Biochemist: The target is a class I SAM-dependent methyltransferase from Psychrosphaera, possibly one domain of it, and the binder is an antibody Fv.

Target sequence: MSDSWDDYADGWDDNKDVQKYAQLAFNSLIQKVNCKGLNVLDFGCGTGLLTEKLSTVCNQIVAIDPSVKMAEILSQKHLTNVKVVADYLTPESIQQHVELQQSFDLIVASSVCSFLPNYPKSLSLLTSLLAPNGHWVQWDWAAKNEGDFGLTKQSIEQALIISGLNKRALDVNFSMKAKEEVMDVYIAHGIKPA

Starting Fv: VH: QVQLVESGGGLVKPGGSLRLSCVSSGFISRRDSMSWVRQAPGGGLEWVANIELALDEKYYVDSVKGRFTSSRDNTKNSLFLQLNSLRAEDTGIYYCTRYGGSKNNWGQGTLVTVSS VL: DVVLTQSPLSLPVILGQPASISCRSSQSLSIPFGKDDLNWFQQRPGQSPRRLIYKTDNRASGVPERFSGSGSGTDFTLEISRVEAEDVGIYYCMQTFRYPYTFGQGTKVEIK

Computed backbone of the complex, before any changes:
């Protein structure tokens, strides 16, 4: 994350394509995971378009994003079962935020992992926050080659292996027009062993 | 205004070592990254190294991997670049810069000369 | 690695006239829902570089409005609407899309 997402915060929620992405991600999530009663970490939550949808079906949500402006927009939505953390996810930040000092039943990351400077390392840390049999679900733009924006299937598979997650699914979930072309979005579903 | 000041440059023979320092006069957000950029005499700019401060992730241009190591001391607002196994092509001015959105902070540079 | 090719490499200008510098990337720098990570820097004679433009078209703090950036994907442009004497120097584009970060070769702007 070399650039701040604060510059995108104003008006983000009004972008119809961003809204559509969040809805498609949520629709696929509820087809793969029964979210009722689950405690959830929304990793890289942004302004909380997915968080809002999760709040209607999950027990408690911790939403974390390093962008102060995006986290503030989410906080102003006053979702009673959501706690917002404006920080990076690191071993240090886990010690500093009591909200992160738990095991989550489900961790989601919507369009986040392709921006991580070290995706396998971040996923390993996130896996340490999963309960046994907990679910990891991520959505990322599909890169056809390692030089393209997004993530390749191979990079996702390697990160799941390094993190000790059992791959349950890795597929093209939906496609959207992005800029001047149609781009695929992968969904990856992993489960932490018992 | 944040000021960045580099030091530690000098004349060294090939195979030698130097340690460059970059001291910040003010607060640097964990959300920023810090870079080293060098410029050969009469040449263009070359990115050398980056550190993502919040995540402590370090990256290097291929020509310096294994020879250069970036580090930081948060208690002293300091960034370091250890230069080992120096070569003539490493000669240049080394700048420290803060990278983050609209920010526009560069040090004055410190000269490294590698000559036998 | 992403290679950035600037054109022209030498740009003589007349004070008060516009100037334009092109930067072409060997790979697309496009980010869905975001601006491309292409930056412009200015280095005046004997000085450290300074950032002019970040994310294609955003002016850095303290940069005059006569500087503007544009482009997308592989083709980017820096424009100076009315060249001032203080604009003499070397201009670089830089991508921060993927490691290793890379600069263009530079464009030397001189008063004609």

Where is the site?

Structural biologist: The light chain meets the acidic N-terminal region, K179 and an aromatic patch including Y8, W12, F115, W141 and F149. The heavy chain covers D87, Y88 and the area around P117. Numbering is sequential along each chain, not by an antibody scheme. All structures and binding effects here are computed, with no experimental measurements.

Biochemist: What does light-chain D37L do?

Structural biologist: It is expected to help, and becomes the baseline. The CDR-L1 aspartate sits close to the target's D3, another negative charge. Leucine rests against D3 instead, probably relieving repulsion, and light-chain K55 gains a salt bridge to the target's D7.

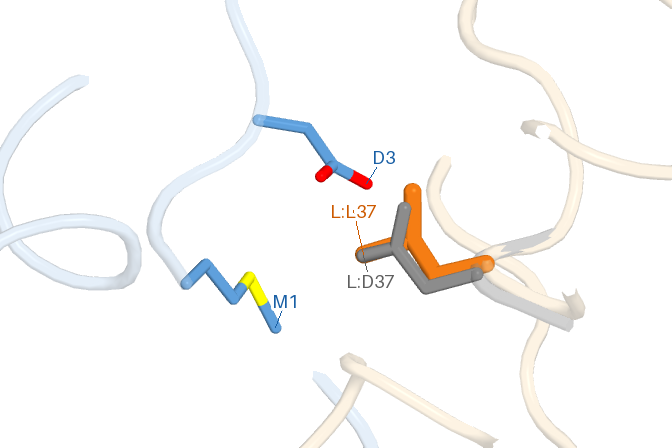
Light-chain D37L near target M1 and D3, with the old side chain gray, the new one orange and target residues blue. Only one of the repeated predictions is pictured each time, with dashes for its possible hydrogen bonds; the text follows the consensus of the predictions, so the two can differ.

Biochemist: And heavy-chain R30P + light-chain I31F?

Structural biologist: Predicted binding is about the same, so neither is kept. Proline in CDR-H1 loses the salt bridge to target D87, while phenylalanine in CDR-L1 touches target F115 and F149, as isoleucine does. Light-chain K55 also pairs with target D3. Opposing effects could be cancelling.

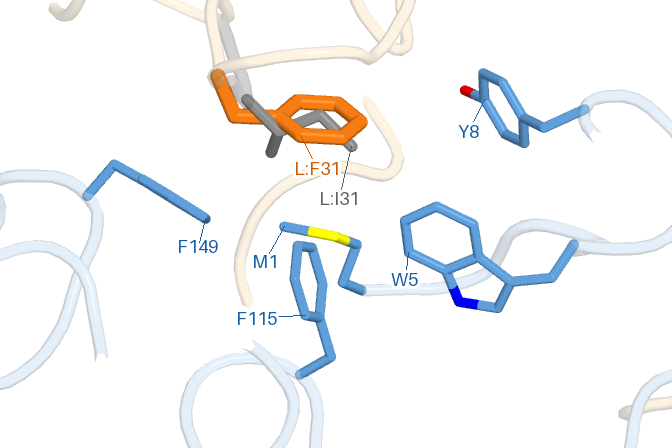
Light-chain I31F with target W5, Y8, F115 and F149.

Biochemist: What about heavy-chain R31I + light-chain Y54R?

Structural biologist: The pair is expected to hurt. R31 in CDR-H1 hydrogen-bonds to the target backbone at P66 and A86 and lies against V68 and Y88; isoleucine retains only Y88. Framework position 54 goes from grazing target D7 to forming a salt bridge with it. The lost hydrogen bonds may outweigh that gain, but neither swap is seen alone.

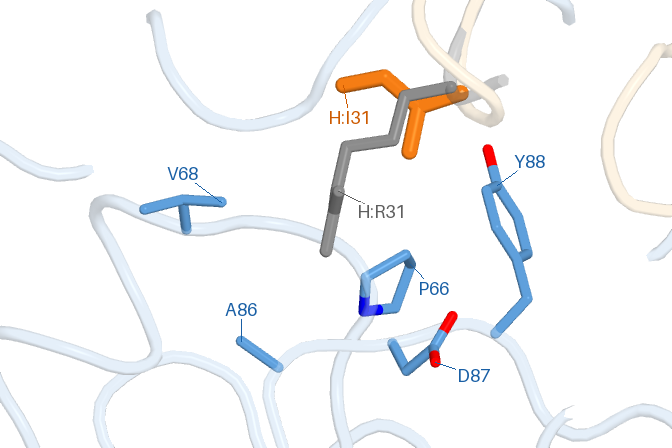
Heavy-chain R31I with target P66, V68, A86 and Y88.

Biochemist: How does heavy-chain A54V fare?

Structural biologist: Predicted binding is weaker. Both side chains at this CDR-H2 position rest on target Y88, so the extra bulk finds no new partner. A branched residue may fit poorly against that ring.

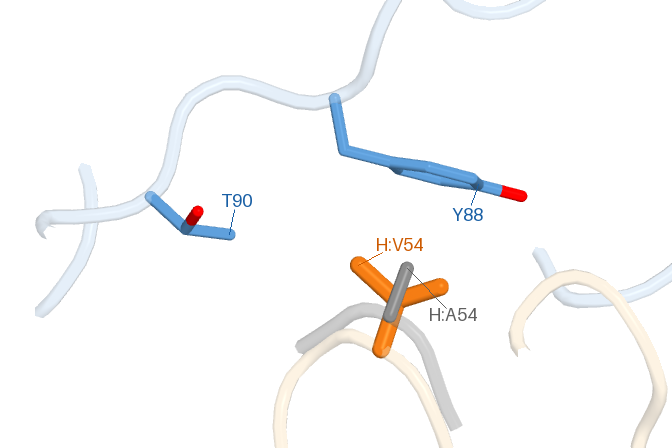
Heavy-chain A54V beside target Y88 and T90.

Biochemist: Suppose the variant is light-chain P32Q + G34R?

Structural biologist: That is expected to hurt. P32 in CDR-L1 nestles among target W141, F149, A178 and M183; glutamine loses A178 and brings a polar group into greasy surroundings. Arginine reaches target W5, Y8 and F115 and forms a salt bridge with D3, but glycine's backbone hydrogen bond to K179 goes. Neighboring contacts shift too, so neither swap can be singled out.

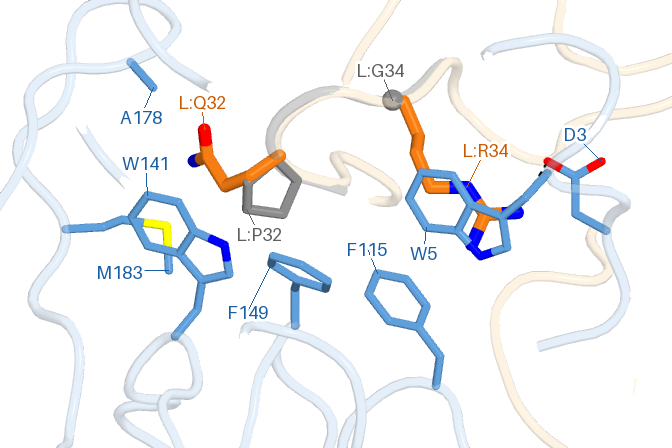
Light-chain P32Q + G34R with target D3, W5, W141, F149 and A178.

Biochemist: What happens with heavy-chain E52F?

Structural biologist: Predicted binding is essentially unchanged. In the baseline, this CDR-H2 glutamate touches target S2, whereas phenylalanine lies against Y88 and P117. Those seem suitable partners for a ring, yet no benefit appears.

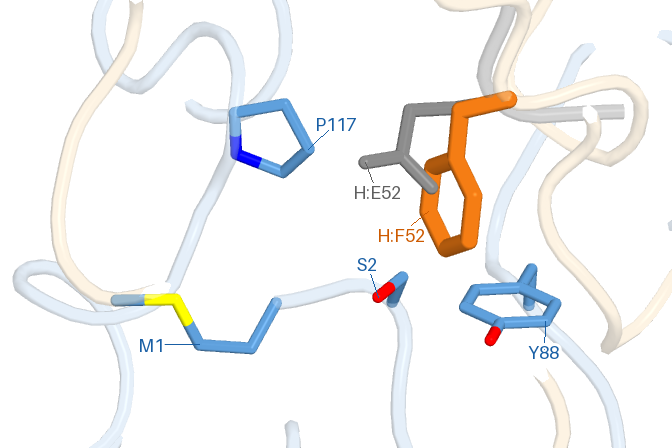
Heavy-chain E52F with target S2, Y88 and P117.

Biochemist: And heavy-chain A54I?

Structural biologist: It is expected to hurt. Like alanine and valine, isoleucine contacts only target Y88. With both branched replacements faring worse, I infer that this spot suits a small side chain.

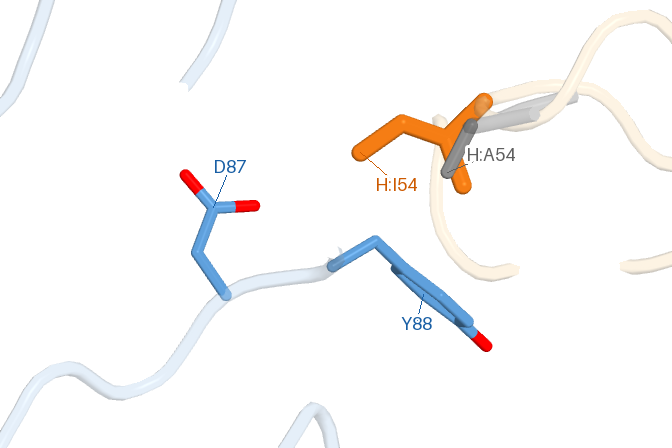
Heavy-chain A54I beside target D87 and Y88.

Biochemist: What does light-chain K55L do?

Structural biologist: It makes predicted binding weaker. This CDR-L2 lysine touches target D3 and Y8, hydrogen-bonds to the S4 backbone and forms the salt bridge with D7. Leucine keeps only Y8, and may be a poor match for such polar, acidic surroundings.

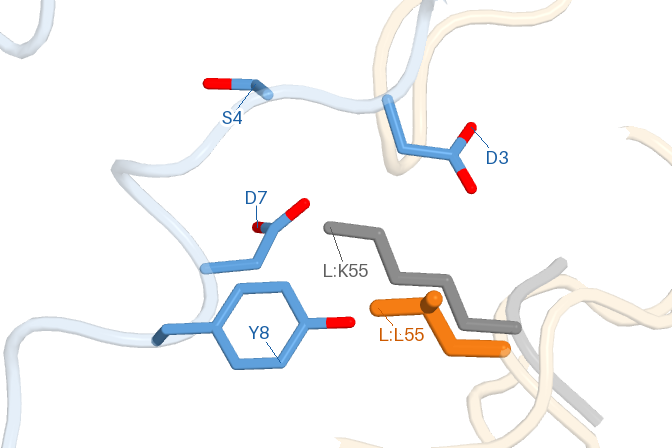
Light-chain K55L with target D3, S4, D7 and Y8.

Biochemist: How about light-chain P32L by itself?

Structural biologist: Predicted binding is far weaker. Leucine touches the same target residues as proline, W141, F149, A178 and M183, so the contacts don't explain the drop. Proline's compact ring may fit better, or hold the loop in a useful shape.

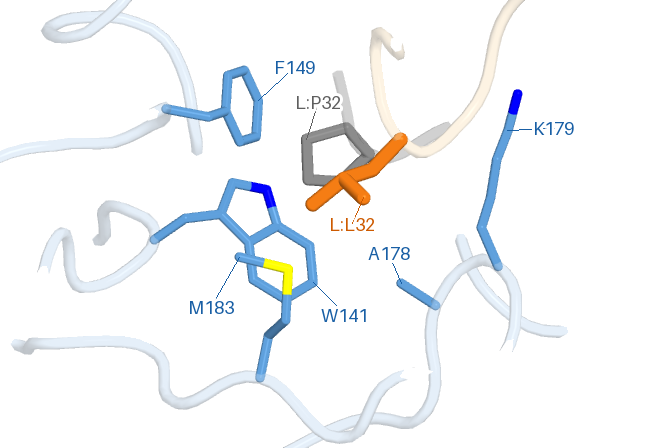
Light-chain P32L among target W141, F149, A178 and M183.

Biochemist: And light-chain R98K?

Structural biologist: It is expected to make little difference. The CDR-L3 arginine hydrogen-bonds to the target backbone at G147 and D148, while lysine only brushes G147. Those bonds apparently add little overall.

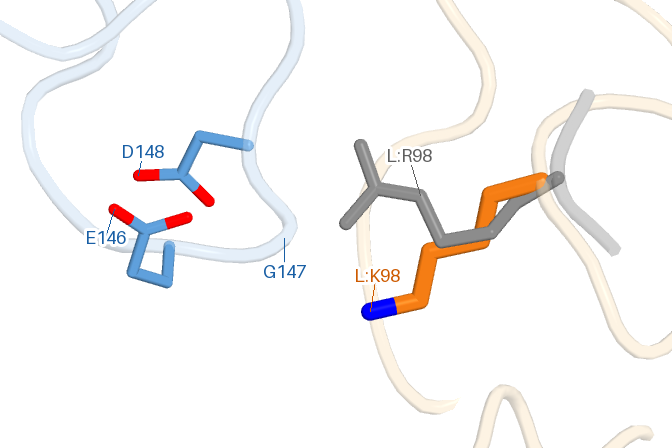
Light-chain R98K near target G147 and D148.

Biochemist: What comes of light-chain D36S?

Structural biologist: Predicted binding holds about level. The CDR-L1 aspartate forms a salt bridge with target K179, and serine has no lasting contact. A charge pair can contribute little when water solvates both partners well, which may apply here.

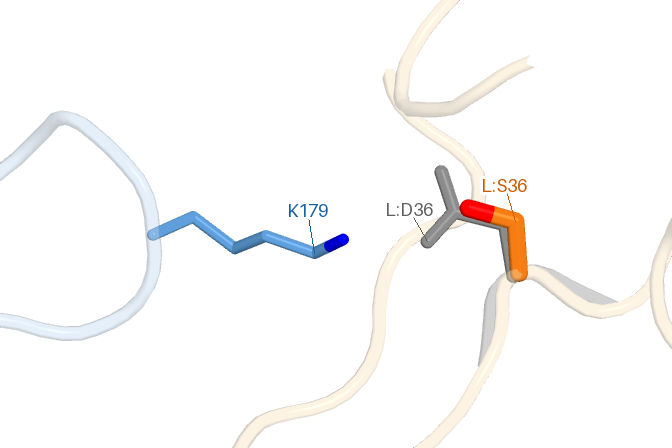
Light-chain D36S near target K179.

Biochemist: What about light-chain I31D?

Structural biologist: It is expected to hurt greatly. Isoleucine sits against target F115 and F149; with aspartate, the complex cannot be placed reliably, so there are no new contacts to describe. Burying a charge among aromatic rings is probably costly, which fits phenylalanine being tolerated in the earlier pair.

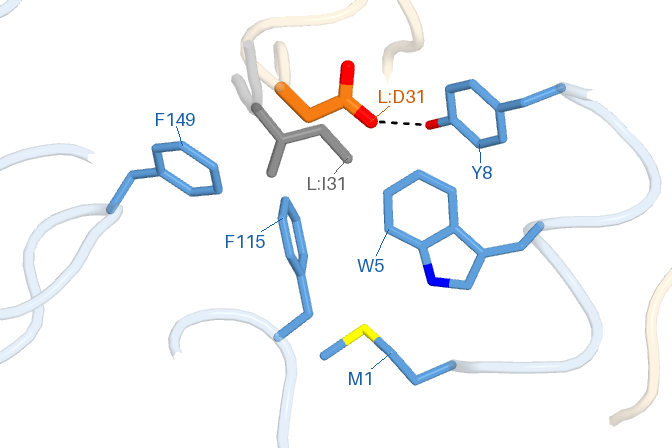
Light-chain I31D with target W5, Y8, F115 and F149.

Biochemist: How does heavy-chain R30F fare?

Structural biologist: Predicted binding is weaker. The salt bridge to target D87 disappears, and phenylalanine finds no stable partner. Proline loses that bridge too without a net penalty, though alongside another swap, so an unpartnered hydrophobic ring may be part of the cost.

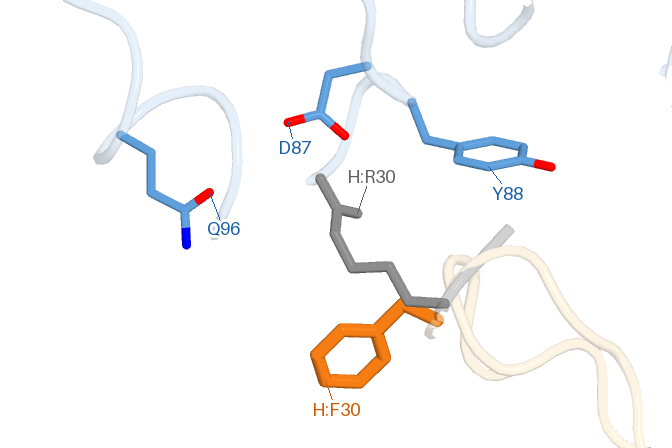
Heavy-chain R30F near target D87 and Y88.

Biochemist: And light-chain K55N?

Structural biologist: Predicted binding stays much the same. Asparagine gives up lysine's bonds to target S4 and D7 and only skims D3 and Y8. Light-chain R51 gains a salt bridge to D3, perhaps compensating, while light-chain I31 loses target F115. Set beside leucine, this suggests polarity matters more here than the D7 bridge itself.

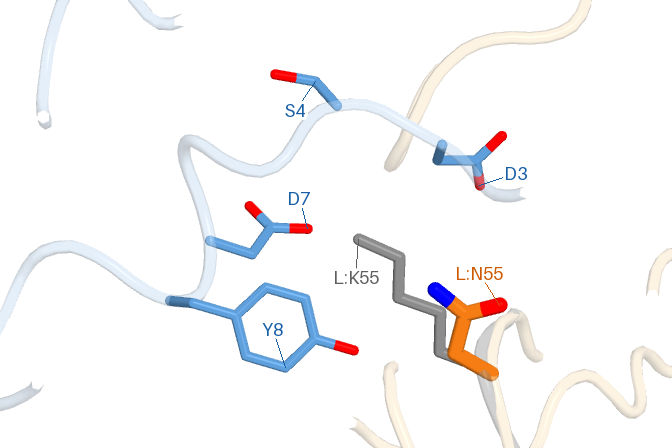
Light-chain K55N with target D3, S4, D7 and Y8.

Biochemist: What does light-chain G34V do?

Structural biologist: Predicted binding is stronger, and this variant becomes the baseline. Glycine offers only a backbone hydrogen bond to target K179. Valine keeps it and adds contacts with W5, Y8 and W12, plausibly filling space beside those rings. Light-chain I31 also gains a backbone hydrogen bond to K179.

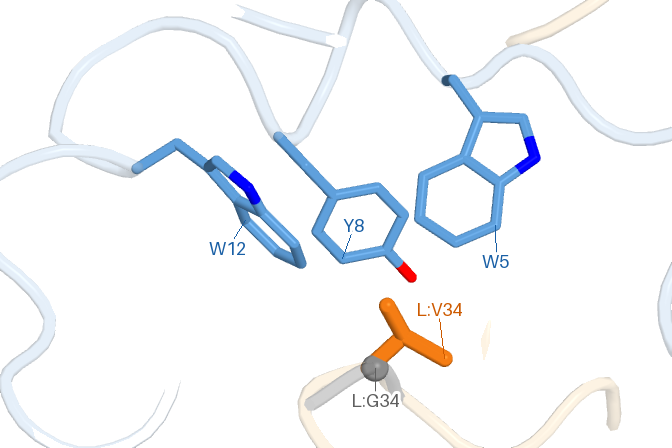
Light-chain G34V with target W5, Y8 and W12.

Biochemist: What about heavy-chain R30K + L55Q?

Structural biologist: Together they are expected to help, and both enter the baseline. Lysine preserves the salt bridge to target D87, and glutamine in CDR-H2 lies against Y88 and P117, as leucine does. Light-chain F97 loses a contact with target M1. Nothing there explains the gain, and neither swap can take the credit alone.

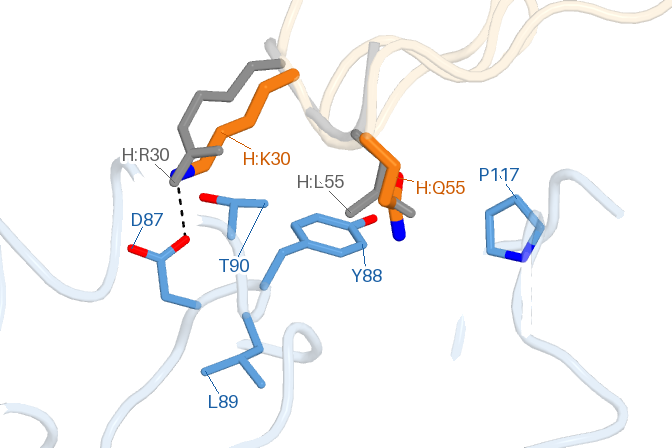
Heavy-chain R30K + L55Q with target D87, Y88 and P117.

Biochemist: And light-chain R98K on this baseline?

Structural biologist: Again, predicted binding is about unchanged, so arginine stays. Lysine drops the hydrogen bonds to the target backbone at G147 and D148, while light-chain Q27 gains one to G147, possibly offsetting the loss.

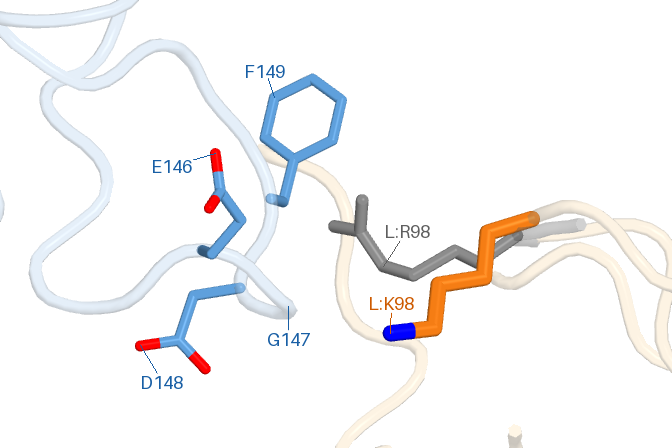
Light-chain R98K with target E146, G147, D148 and F149.

Biochemist: Which design comes out best overall?

Structural biologist: The one carrying light-chain D37L + G34V and heavy-chain R30K + L55Q. Its predicted binding is far stronger than the starting design's, and its interface is modelled with confidence.

Final Fv: VH: QVQLVESGGGLVKPGGSLRLSCVSSGFISKRDSMSWVRQAPGGGLEWVANIELAQDEKYYVDSVKGRFTSSRDNTKNSLFLQLNSLRAEDTGIYYCTRYGGSKNNWGQGTLVTVSS VL: DVVLTQSPLSLPVILGQPASISCRSSQSLSIPFVKDLLNWFQQRPGQSPRRLIYKTDNRASGVPERFSGSGSGTDFTLEISRVEAEDVGIYYCMQTFRYPYTFGQGTKVEIK

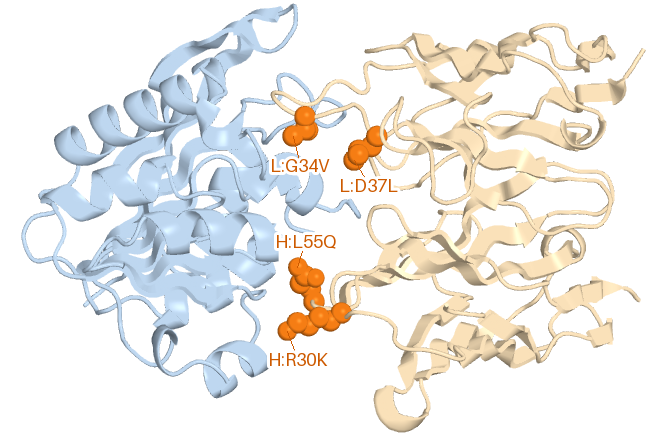
The final complex, with the target pale blue, the binder pale orange and side chains differing from the start as orange spheres.

Biochemist: So what does this target want from a binder?

Structural biologist: The predictions favor a hydrophobic CDR-L1 against its aromatic patch: a nonpolar residue at light-chain 31, proline at 32 and valine at 34. Light-chain F33 also sits there, though no variant probes it. Beside the acidic N-terminal region, they favor leucine over aspartate at light-chain 37, and lysine or asparagine at 55. Light-chain 36 and 98 tolerate losing their polar contacts.

On the heavy chain, they favor a positive charge at 30 facing target D87, with lysine there accompanied by glutamine at 55. Small alanine suits 54, against target Y88, and R31 seems worth keeping for its hydrogen bonds to the target backbone.

They disfavor aspartate at light-chain 31, leucine at light-chain 32 or 55, phenylalanine at heavy-chain 30 and branched bulk at heavy-chain 54. Hydrophobic side chains appear useful only where their shape and surroundings suit them.